User: I have a 69-residue minibinder for the Arm DNA-binding domain-containing protein of Candidatus Magnetaquicoccus inordinatus.

Target: MIMAQGKITKRAVDAIQAGTADQFLWDTDLKGFGLKTTTAGKKMYIIQYRHSNRLRRYTIGAHGVLTPEQARKEAIDLLAKVANGEDPAE

Starting design: ETAAEIFQQFQNMLVVAYANSKSSKSFTKAFKKIIKELRKLVGGKNYAQQKKKLKKKFSQLLKAMKKED

In silico complex, binder last:
């Protein structure tokens, strides 16, 4: 199965269209940083990481409230906390 | 995955390629790579139909990219 990957920019996020299932775009500049587009068309910045051998996903905030660059900065900080053993999703 | 879900993933790949490309040449190269991947995953009638839809979107985005230059 192919996974959409690329640099998450305002232009890319604005152009993404909702589908019949949740859609994911994974950032090529920051591993673990992504964008989820729901079937209703909501665009949410996320991080995905492993914690205690479980795959975890945490929502940073909505596109429009955050810019892609603001969300990437938040993702860096959150992923650093994950590296130190924290689980933002719990 | 259904054919519609697969198409949406490829359309999103195309949109991201547009946003990430600095030139029409690099965007066209990315489009050709996307079509090659589509061929690997989708066969026959579905491939032809989805390729036609993606090519239409590519042409629209290419026109928009040249206008921005």
């Amino acid at each position: 199965m192919i996974m959409a990957q690329g640099k998450i920019t305002k232009r890319a996020v604005d152009a993404i269209q909702a589908g019949t299932a949740d859609q994911f775009l994974w950032d090529t500049d920051l591993k673990g940083f992504g964008l989820k587009t729901t079937t209703a068309g909501k665009k949410m910045y996320i991080i995905q990481y492993r914690h205690s051998n479980r795959l975890r996903r945490y929502t940073i905030g909505a596109h429009g409230v955050l810019t892609p660059e603001q969300a990437r900065k938040e993702a860096i900080d959150l992923l650093a906390k994950v590296a130190n053993g924290e689980d933002p999703a719990e | 995955e259904t054919a519609a879900e697969i198409f949406q993933q490829f359309q999103n790949m195309l949109v991201v390629a547009y946003a990430n490309s600095k030139s029409s040449k690099s965007f066209t190269k990315a489009f050709k790579k996307i079509i090659k991947e589509l061929r690997k995953l989708v066969g026959g009638k579905n491939y032809a139909q989805q390729k036609k839809k993606l090519k239409k979107k590519f042409s629209q985005l290419l026109k928009a990219m040249k206008k921005e230059d």

How does it sit?

Advisor: The structures and effects described here are unverified predictions from a structural model. The binder's first helix lies along the target's N-terminal region. Binder Phe10, Met13 and, from the second helix, Leu41 gather around target Ile2. Binder Asn12 and Val16 meet target Ile16 and Leu25, respectively, while binder Tyr18, Ala19 and Glu68 reach target Arg11.

User: Binder Ala4 has no steady contact with the target. Is A4E tolerated without loss of affinity?

Advisor: Yes, and predicted affinity even improves. The glutamate only grazes target Thr20, but binder Gln8 now hydrogen-bonds to that threonine, so the benefit may be indirect. This becomes the best design so far.

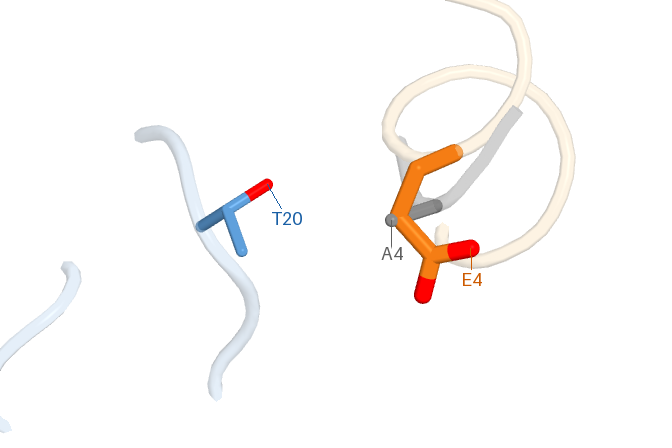
A4E beside target Thr20, with the old side chain gray, the new one orange and target residues blue. Dashes in these pictures mark polar contacts in a single prediction; the text counts only contacts that most of the models share.

User: Binder Glu37 brushes target Ile2, and Leu41 rests against it. Is E37N with L41M deleterious to binding?

Advisor: Yes, the pair is predicted to be deleterious. Met41 still meets target Ile2, while Asn37 loses touch. Either substitution could be responsible, and neither is kept.

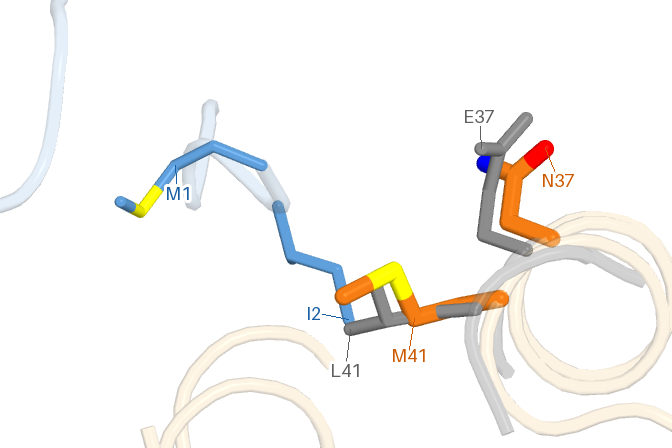
E37N and L41M near target Met1 and Ile2.

User: Binder Gln8 contacts target Gly19 and hydrogen-bonds to Thr20; binder Met13 lies against target Ile2 and Ala4. Does Q8M with M13Q sacrifice binding strength?

Advisor: No, predicted strength is preserved. Met8 lies against target Gln17 and Gly19, and Gln13 hydrogen-bonds to the backbone of target Gln5. Polar and nonpolar contacts are traded, perhaps evenly, and the best design so far stays.

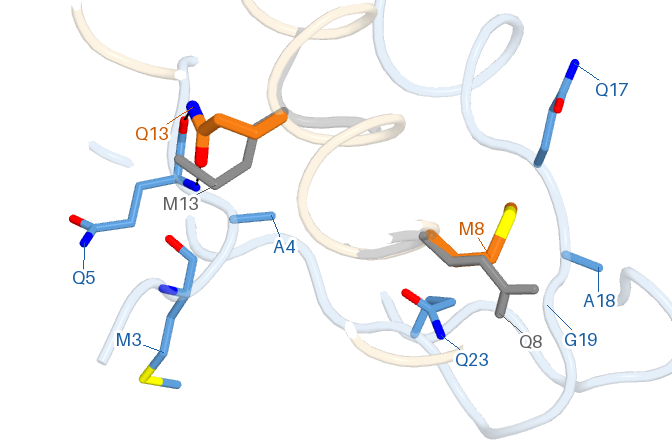
Q8M and M13Q with target Ala4, Gln5, Gln17 and Gly19.

User: Binder Leu41 sits against target Ile2. Which is predicted to bind more strongly, the L41H variant or the best design so far?

Advisor: Neither; they look equivalent in the predictions, so leucine stays. Histidine keeps the contact with target Ile2, suggesting that this position accepts some polarity.

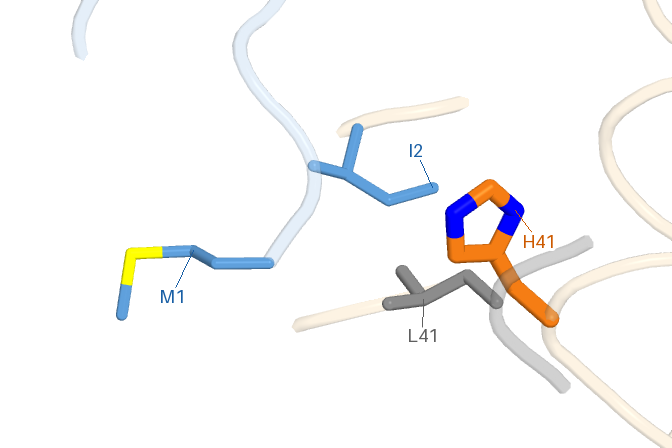
L41H beside target Met1 and Ile2.

User: Binder Gln8 hydrogen-bonds to target Thr20, and binder Gln9 lightly touches target Ile2 and Gln23. Can I order Q8E with Q9Y without worrying about losing binding?

Advisor: No, predicted binding drops sharply, and the pair is rejected. The model cannot place this variant reliably. Glutamate cannot donate a hydrogen bond as glutamine does, and tyrosine may crowd the interface, but both explanations are guesses.

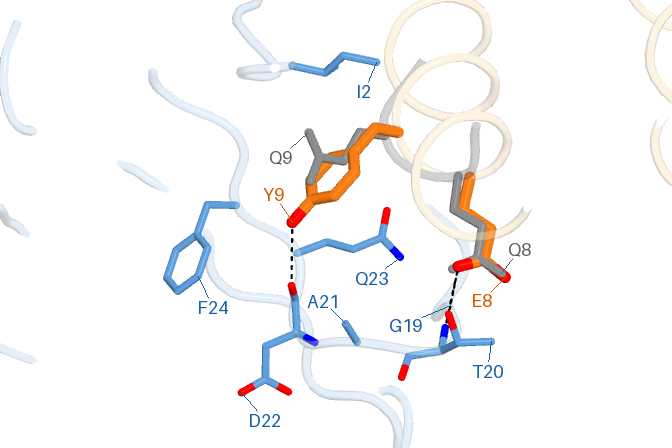
Q8E and Q9Y with target Ile2, Thr20 and Gln23.

User: Binder Asn12 touches target Ile16 and hydrogen-bonds to Gln17 and Gln23. Binder Val16 nestles among target Gly6, Ala12, Ile16 and Leu25. Is weaker binding expected from N12D with V16R?

Advisor: Yes, far weaker binding is predicted, and no dependable binding arrangement emerges. Both substitutions bring charge to a largely nonpolar patch, where shedding water is probably costly. Neither is kept.

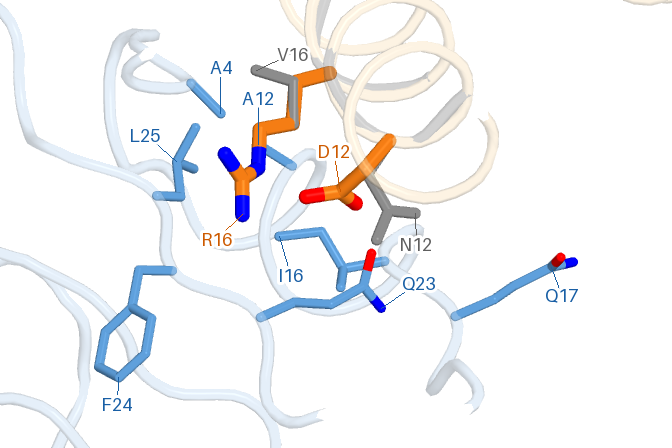
N12D and V16R laid onto the earlier design's pose, with target Ala12, Ile16, Gln23 and Leu25.

User: Binder Glu4 grazes target Thr20. Is E4V tolerated without loss of affinity?

Advisor: Yes, predicted affinity is unchanged. Valine makes the same glancing contact, so the earlier gain probably does not depend on negative charge. Glutamate stays.

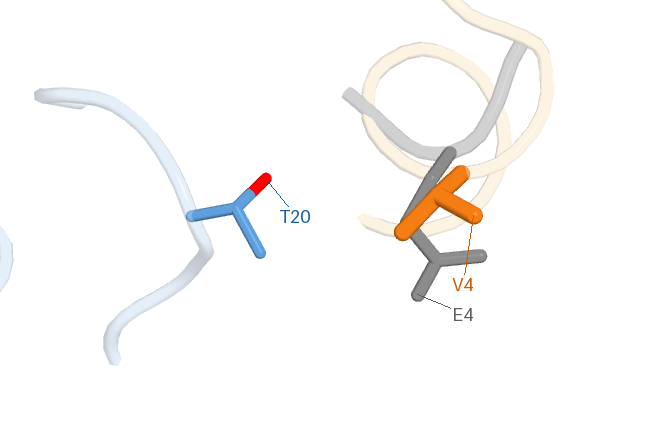
E4V beside target Thr20.

User: Binder Glu5 rests on target Ala21, and binder Gln8 engages target Gly19 and Thr20. Is E5R with Q8R deleterious?

Advisor: Yes, severely so in the predictions, and the pair is discarded. The variant's placement is too uncertain to read contacts from. Arginines a helical turn apart might repel each other or crowd the target's loop, but this variant cannot single out either one.

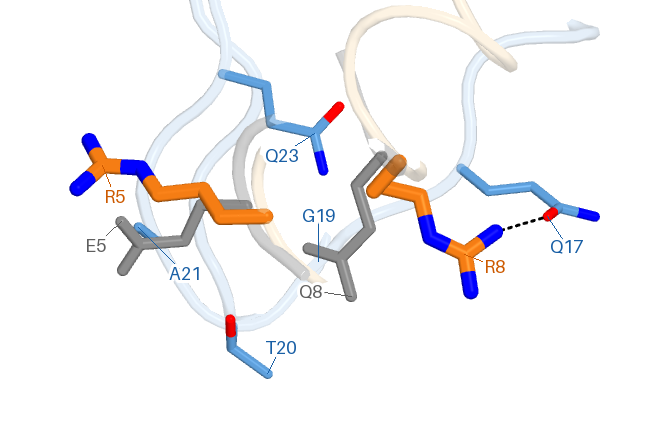
E5R and Q8R with target Gly19, Thr20 and Ala21.

User: Binder Asn12 sits against target Ile16, hydrogen-bonding to Gln17 and Gln23. Does N12K alone sacrifice binding strength?

Advisor: Yes, much of the predicted strength is sacrificed, so asparagine stays. The model finds no convincing fit. As with the aspartate variant, a charge beside target Ile16 is a plausible cause, and here no other substitution shares the blame.

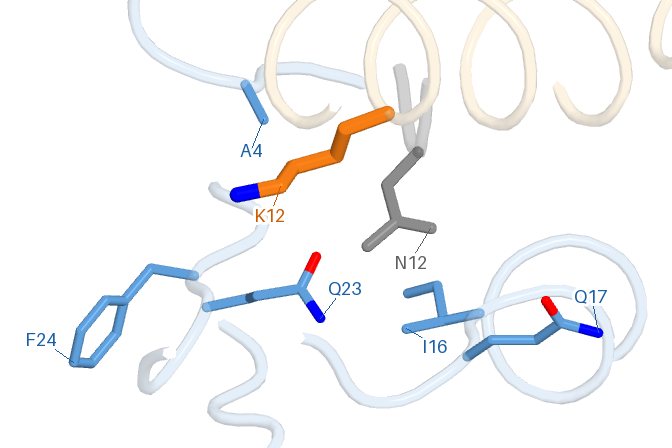
N12K with target Ile16, Gln17 and Gln23.

User: Binder Val16 fills the patch around target Ile16 and Leu25, and binder Glu37 skims target Ile2. How does V16R with E37K rank against the best design so far?

Advisor: The best design so far is predicted to bind far more strongly, and it stays. The variant has no trustworthy placement. Both variants with Arg16 fare badly, suggesting that it is too long and charged for this patch, though neither tests it alone.

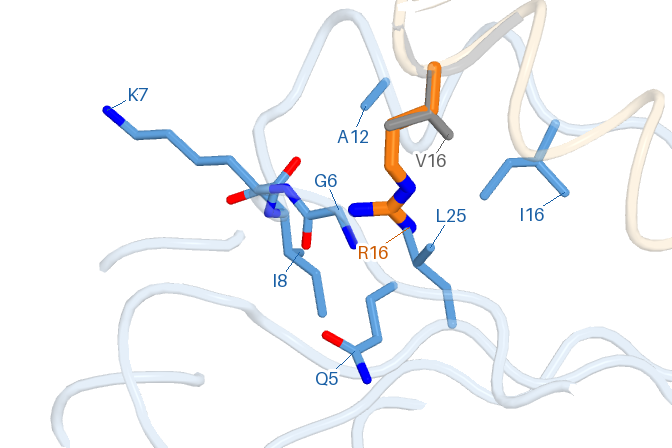
V16R laid onto the earlier design's pose, with target Gly6, Ala12, Ile16 and Leu25.

User: Binder Asn12 contacts target Ile16, Gln17 and Gln23, while binder Glu68 has no steady partner in the best design so far. Can I order N12L with E68Q without worrying about losing binding?

Advisor: Yes, binding is expected to improve, and both are carried forward. Leu12 gives up the hydrogen bonds and settles against target Ala4 and Ile16; Gln68 just reaches target Arg11. A nonpolar side chain on a nonpolar patch is a plausible reason, although the substitutions are not separated.

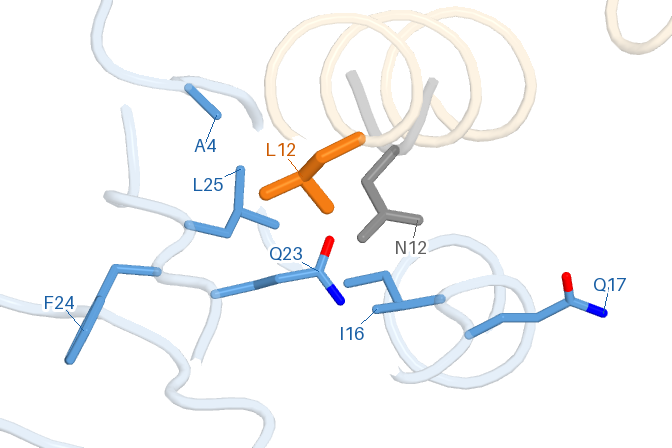
N12L with target Ala4, Ile16 and Leu25.

User: Binder Tyr18 leans on target Arg11 and hydrogen-bonds to it through its own backbone. Would the Y18W variant be expected to bind less well?

Advisor: No; it is predicted to bind better. Tryptophan touches both target Arg11 and Ala15, so its broader ring probably covers more of the target's helix. This is now the best design so far.

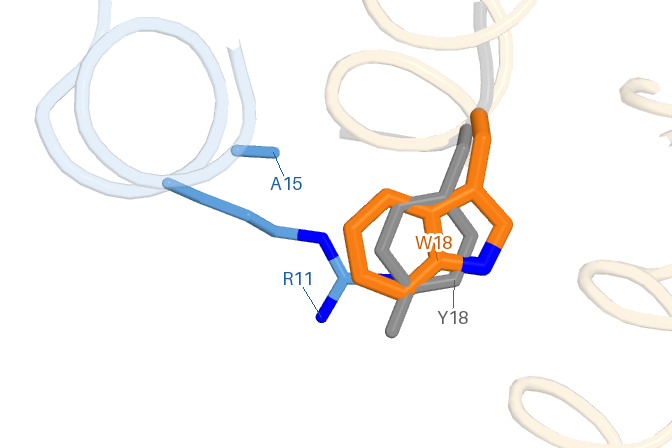
Y18W with target Arg11 and Ala15.

User: Binder Phe10 and Met13 both press on target Ile2, and Met13 also meets target Ala4. Is F10S with M13F tolerated without loss of affinity?

Advisor: No, predicted affinity falls steeply, and the pair is dropped. Ser10 loses contact, Phe13 touches only target Ile2, and the binder shifts position. Removing one ring and adding another a turn away probably distorts the nonpolar cradle around that isoleucine.

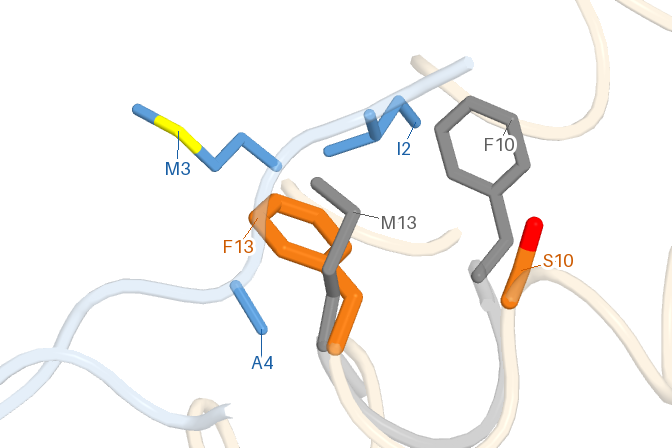
F10S and M13F with target Ile2, Met3 and Ala4.

User: Binder Glu1 brushes target Met1, and binder Gln8 touches target Gly19 and hydrogen-bonds to the Thr20 backbone. Is E1Q with Q8R deleterious?

Advisor: No; it is predicted to be advantageous, and both are kept. Gln1 lies against target Met1 and Ile2 and hydrogen-bonds to the Ile2 backbone, while Arg8 only skims target Thr20 and Ala21. Binder Ile6 also gains contact with target Ile2, and binder Gln9 moves its hydrogen bond to the target Ala4 backbone, though Trp18 slips off target Arg11. A closer hold on the target's N-terminus may explain the gain. The earlier setback with Arg8 may therefore reflect E5R or the pairing.

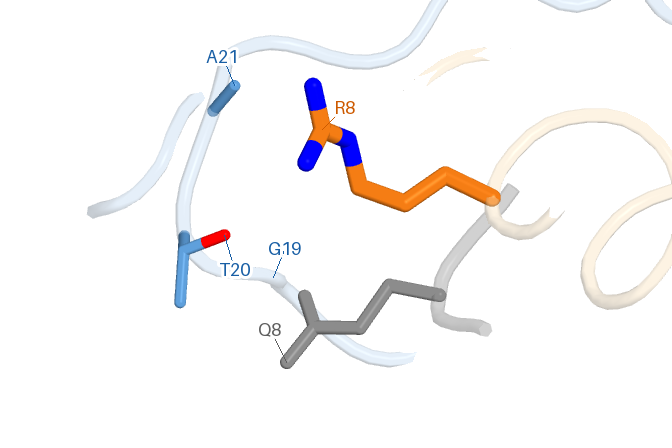
Q8R with target Gly19, Thr20 and Ala21.

User: Binder Arg8 only skims target Thr20 and Ala21. Does R8K sacrifice binding strength?

Advisor: Yes, predicted strength is sacrificed, so arginine stays. Lysine lightly touches target Gly19 and Gln23, and the binder's Ala19 backbone loses its hydrogen bond to target Arg11. Positive charge alone seems insufficient, but such faint contacts do not explain arginine's advantage.

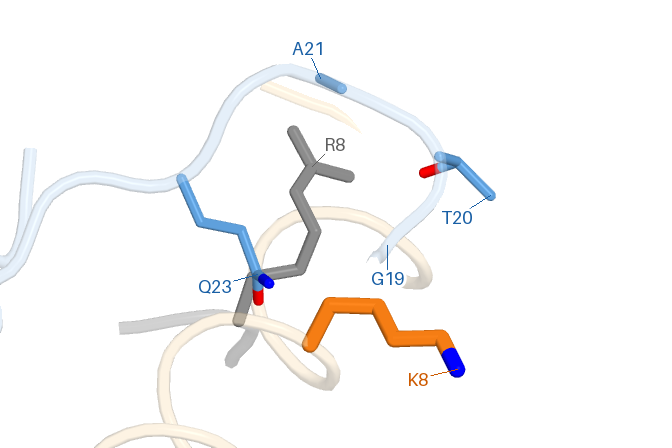
R8K with target Gly19, Thr20, Ala21 and Gln23.

User: Binder Arg8 lies near target Thr20 and Ala21, and binder Met13 covers target Ile2 and Ala4. How does R8Q with M13N rank against the best design so far?

Advisor: The best design so far binds more strongly in the predictions and is retained. Gln8 regains target Gly19 and a hydrogen bond to Thr20. Asn13 touches target Ala4 and hydrogen-bonds to the Gln5 backbone, but leaves Ile2. The cost could lie at either position, since the earlier Gln13 variant also left that isoleucine and held level.

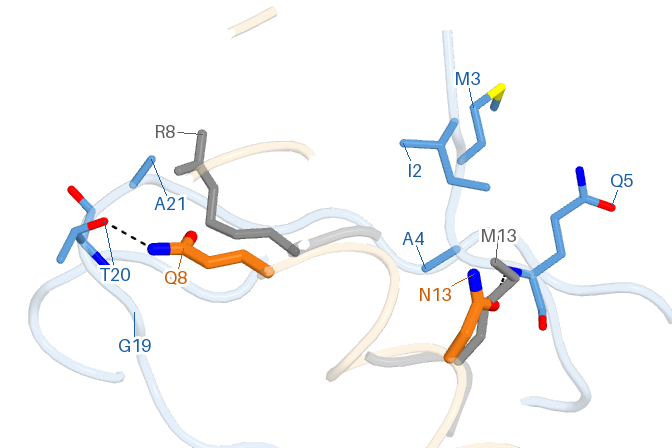
R8Q and M13N with target Ile2, Ala4, Gln5, Gly19 and Thr20.

User: Binder Arg8 grazes target Thr20 and Ala21, while binder Lys57 has no steady target contact. Can I order R8Q with K57R without worrying about losing binding?

Advisor: No, binding likely drops, according to the model, and neither is kept. Gln8 hydrogen-bonds to the target Thr20 backbone, and Arg57 brushes target Ala15 and Gln17. Meanwhile, binder Gln1 and Ile6 lose contacts at the target's N-terminus, which may account for the decline.

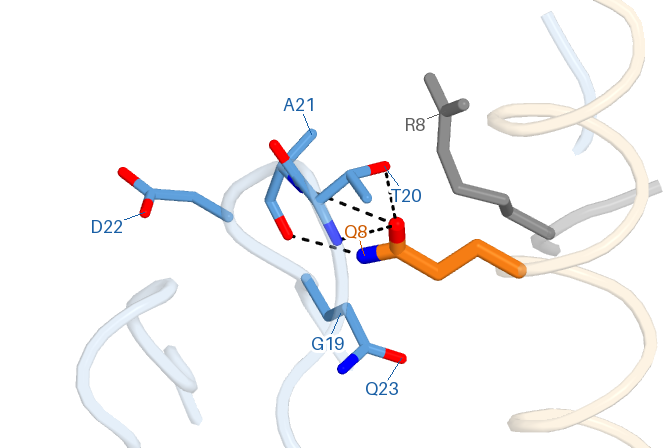
R8Q with target Gly19, Thr20 and Ala21.

User: Which design comes out best overall?

Advisor: The one carrying E1Q, A4E, Q8R, N12L, Y18W and E68Q. It is predicted to bind far better than the starting design, with a confidently modelled interface.

Final design: QTAEEIFRQFQLMLVVAWANSKSSKSFTKAFKKIIKELRKLVGGKNYAQQKKKLKKKFSQLLKAMKKQD

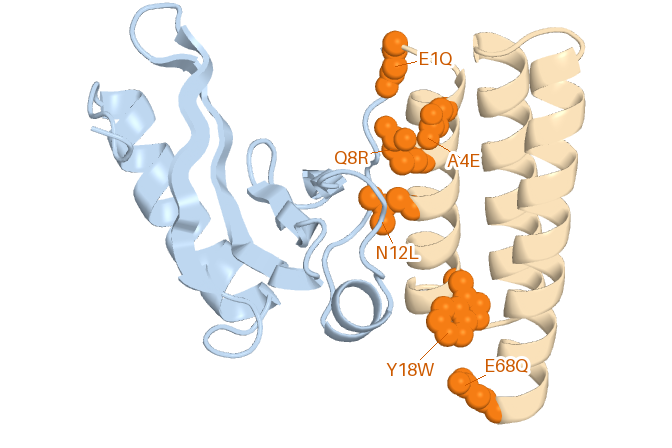
The final complex, with the target pale blue, the binder pale orange and the side chains that differ from the start as orange spheres.

User: What does this target want from a binder?

Advisor: The predictions favor a helix with a mostly nonpolar face. Binder Leu12 and Val16 cover the patch around target Ile16, while binder Val15, Trp18 and Ala19 follow the target's helix, with tryptophan preferred to tyrosine. Binder Ile6, Phe10, Met13 and Leu41 enclose target Ile2, although position 41 also accepts histidine.

Around that face, the predictions favor neutral polar side chains, with binder Gln1, Gln9 and Asn20 hydrogen-bonding to the target's backbone. Binder position 4 takes glutamate or valine. At position 8, arginine does better than lysine and, less certainly, glutamine.

They disfavor lysine at binder position 12, and probably any charge at 12 or 16. The pairs Q8E with Q9Y, E5R with Q8R, and F10S with M13F also look best avoided, as does any change that loosens the nonpolar cradle around target Ile2.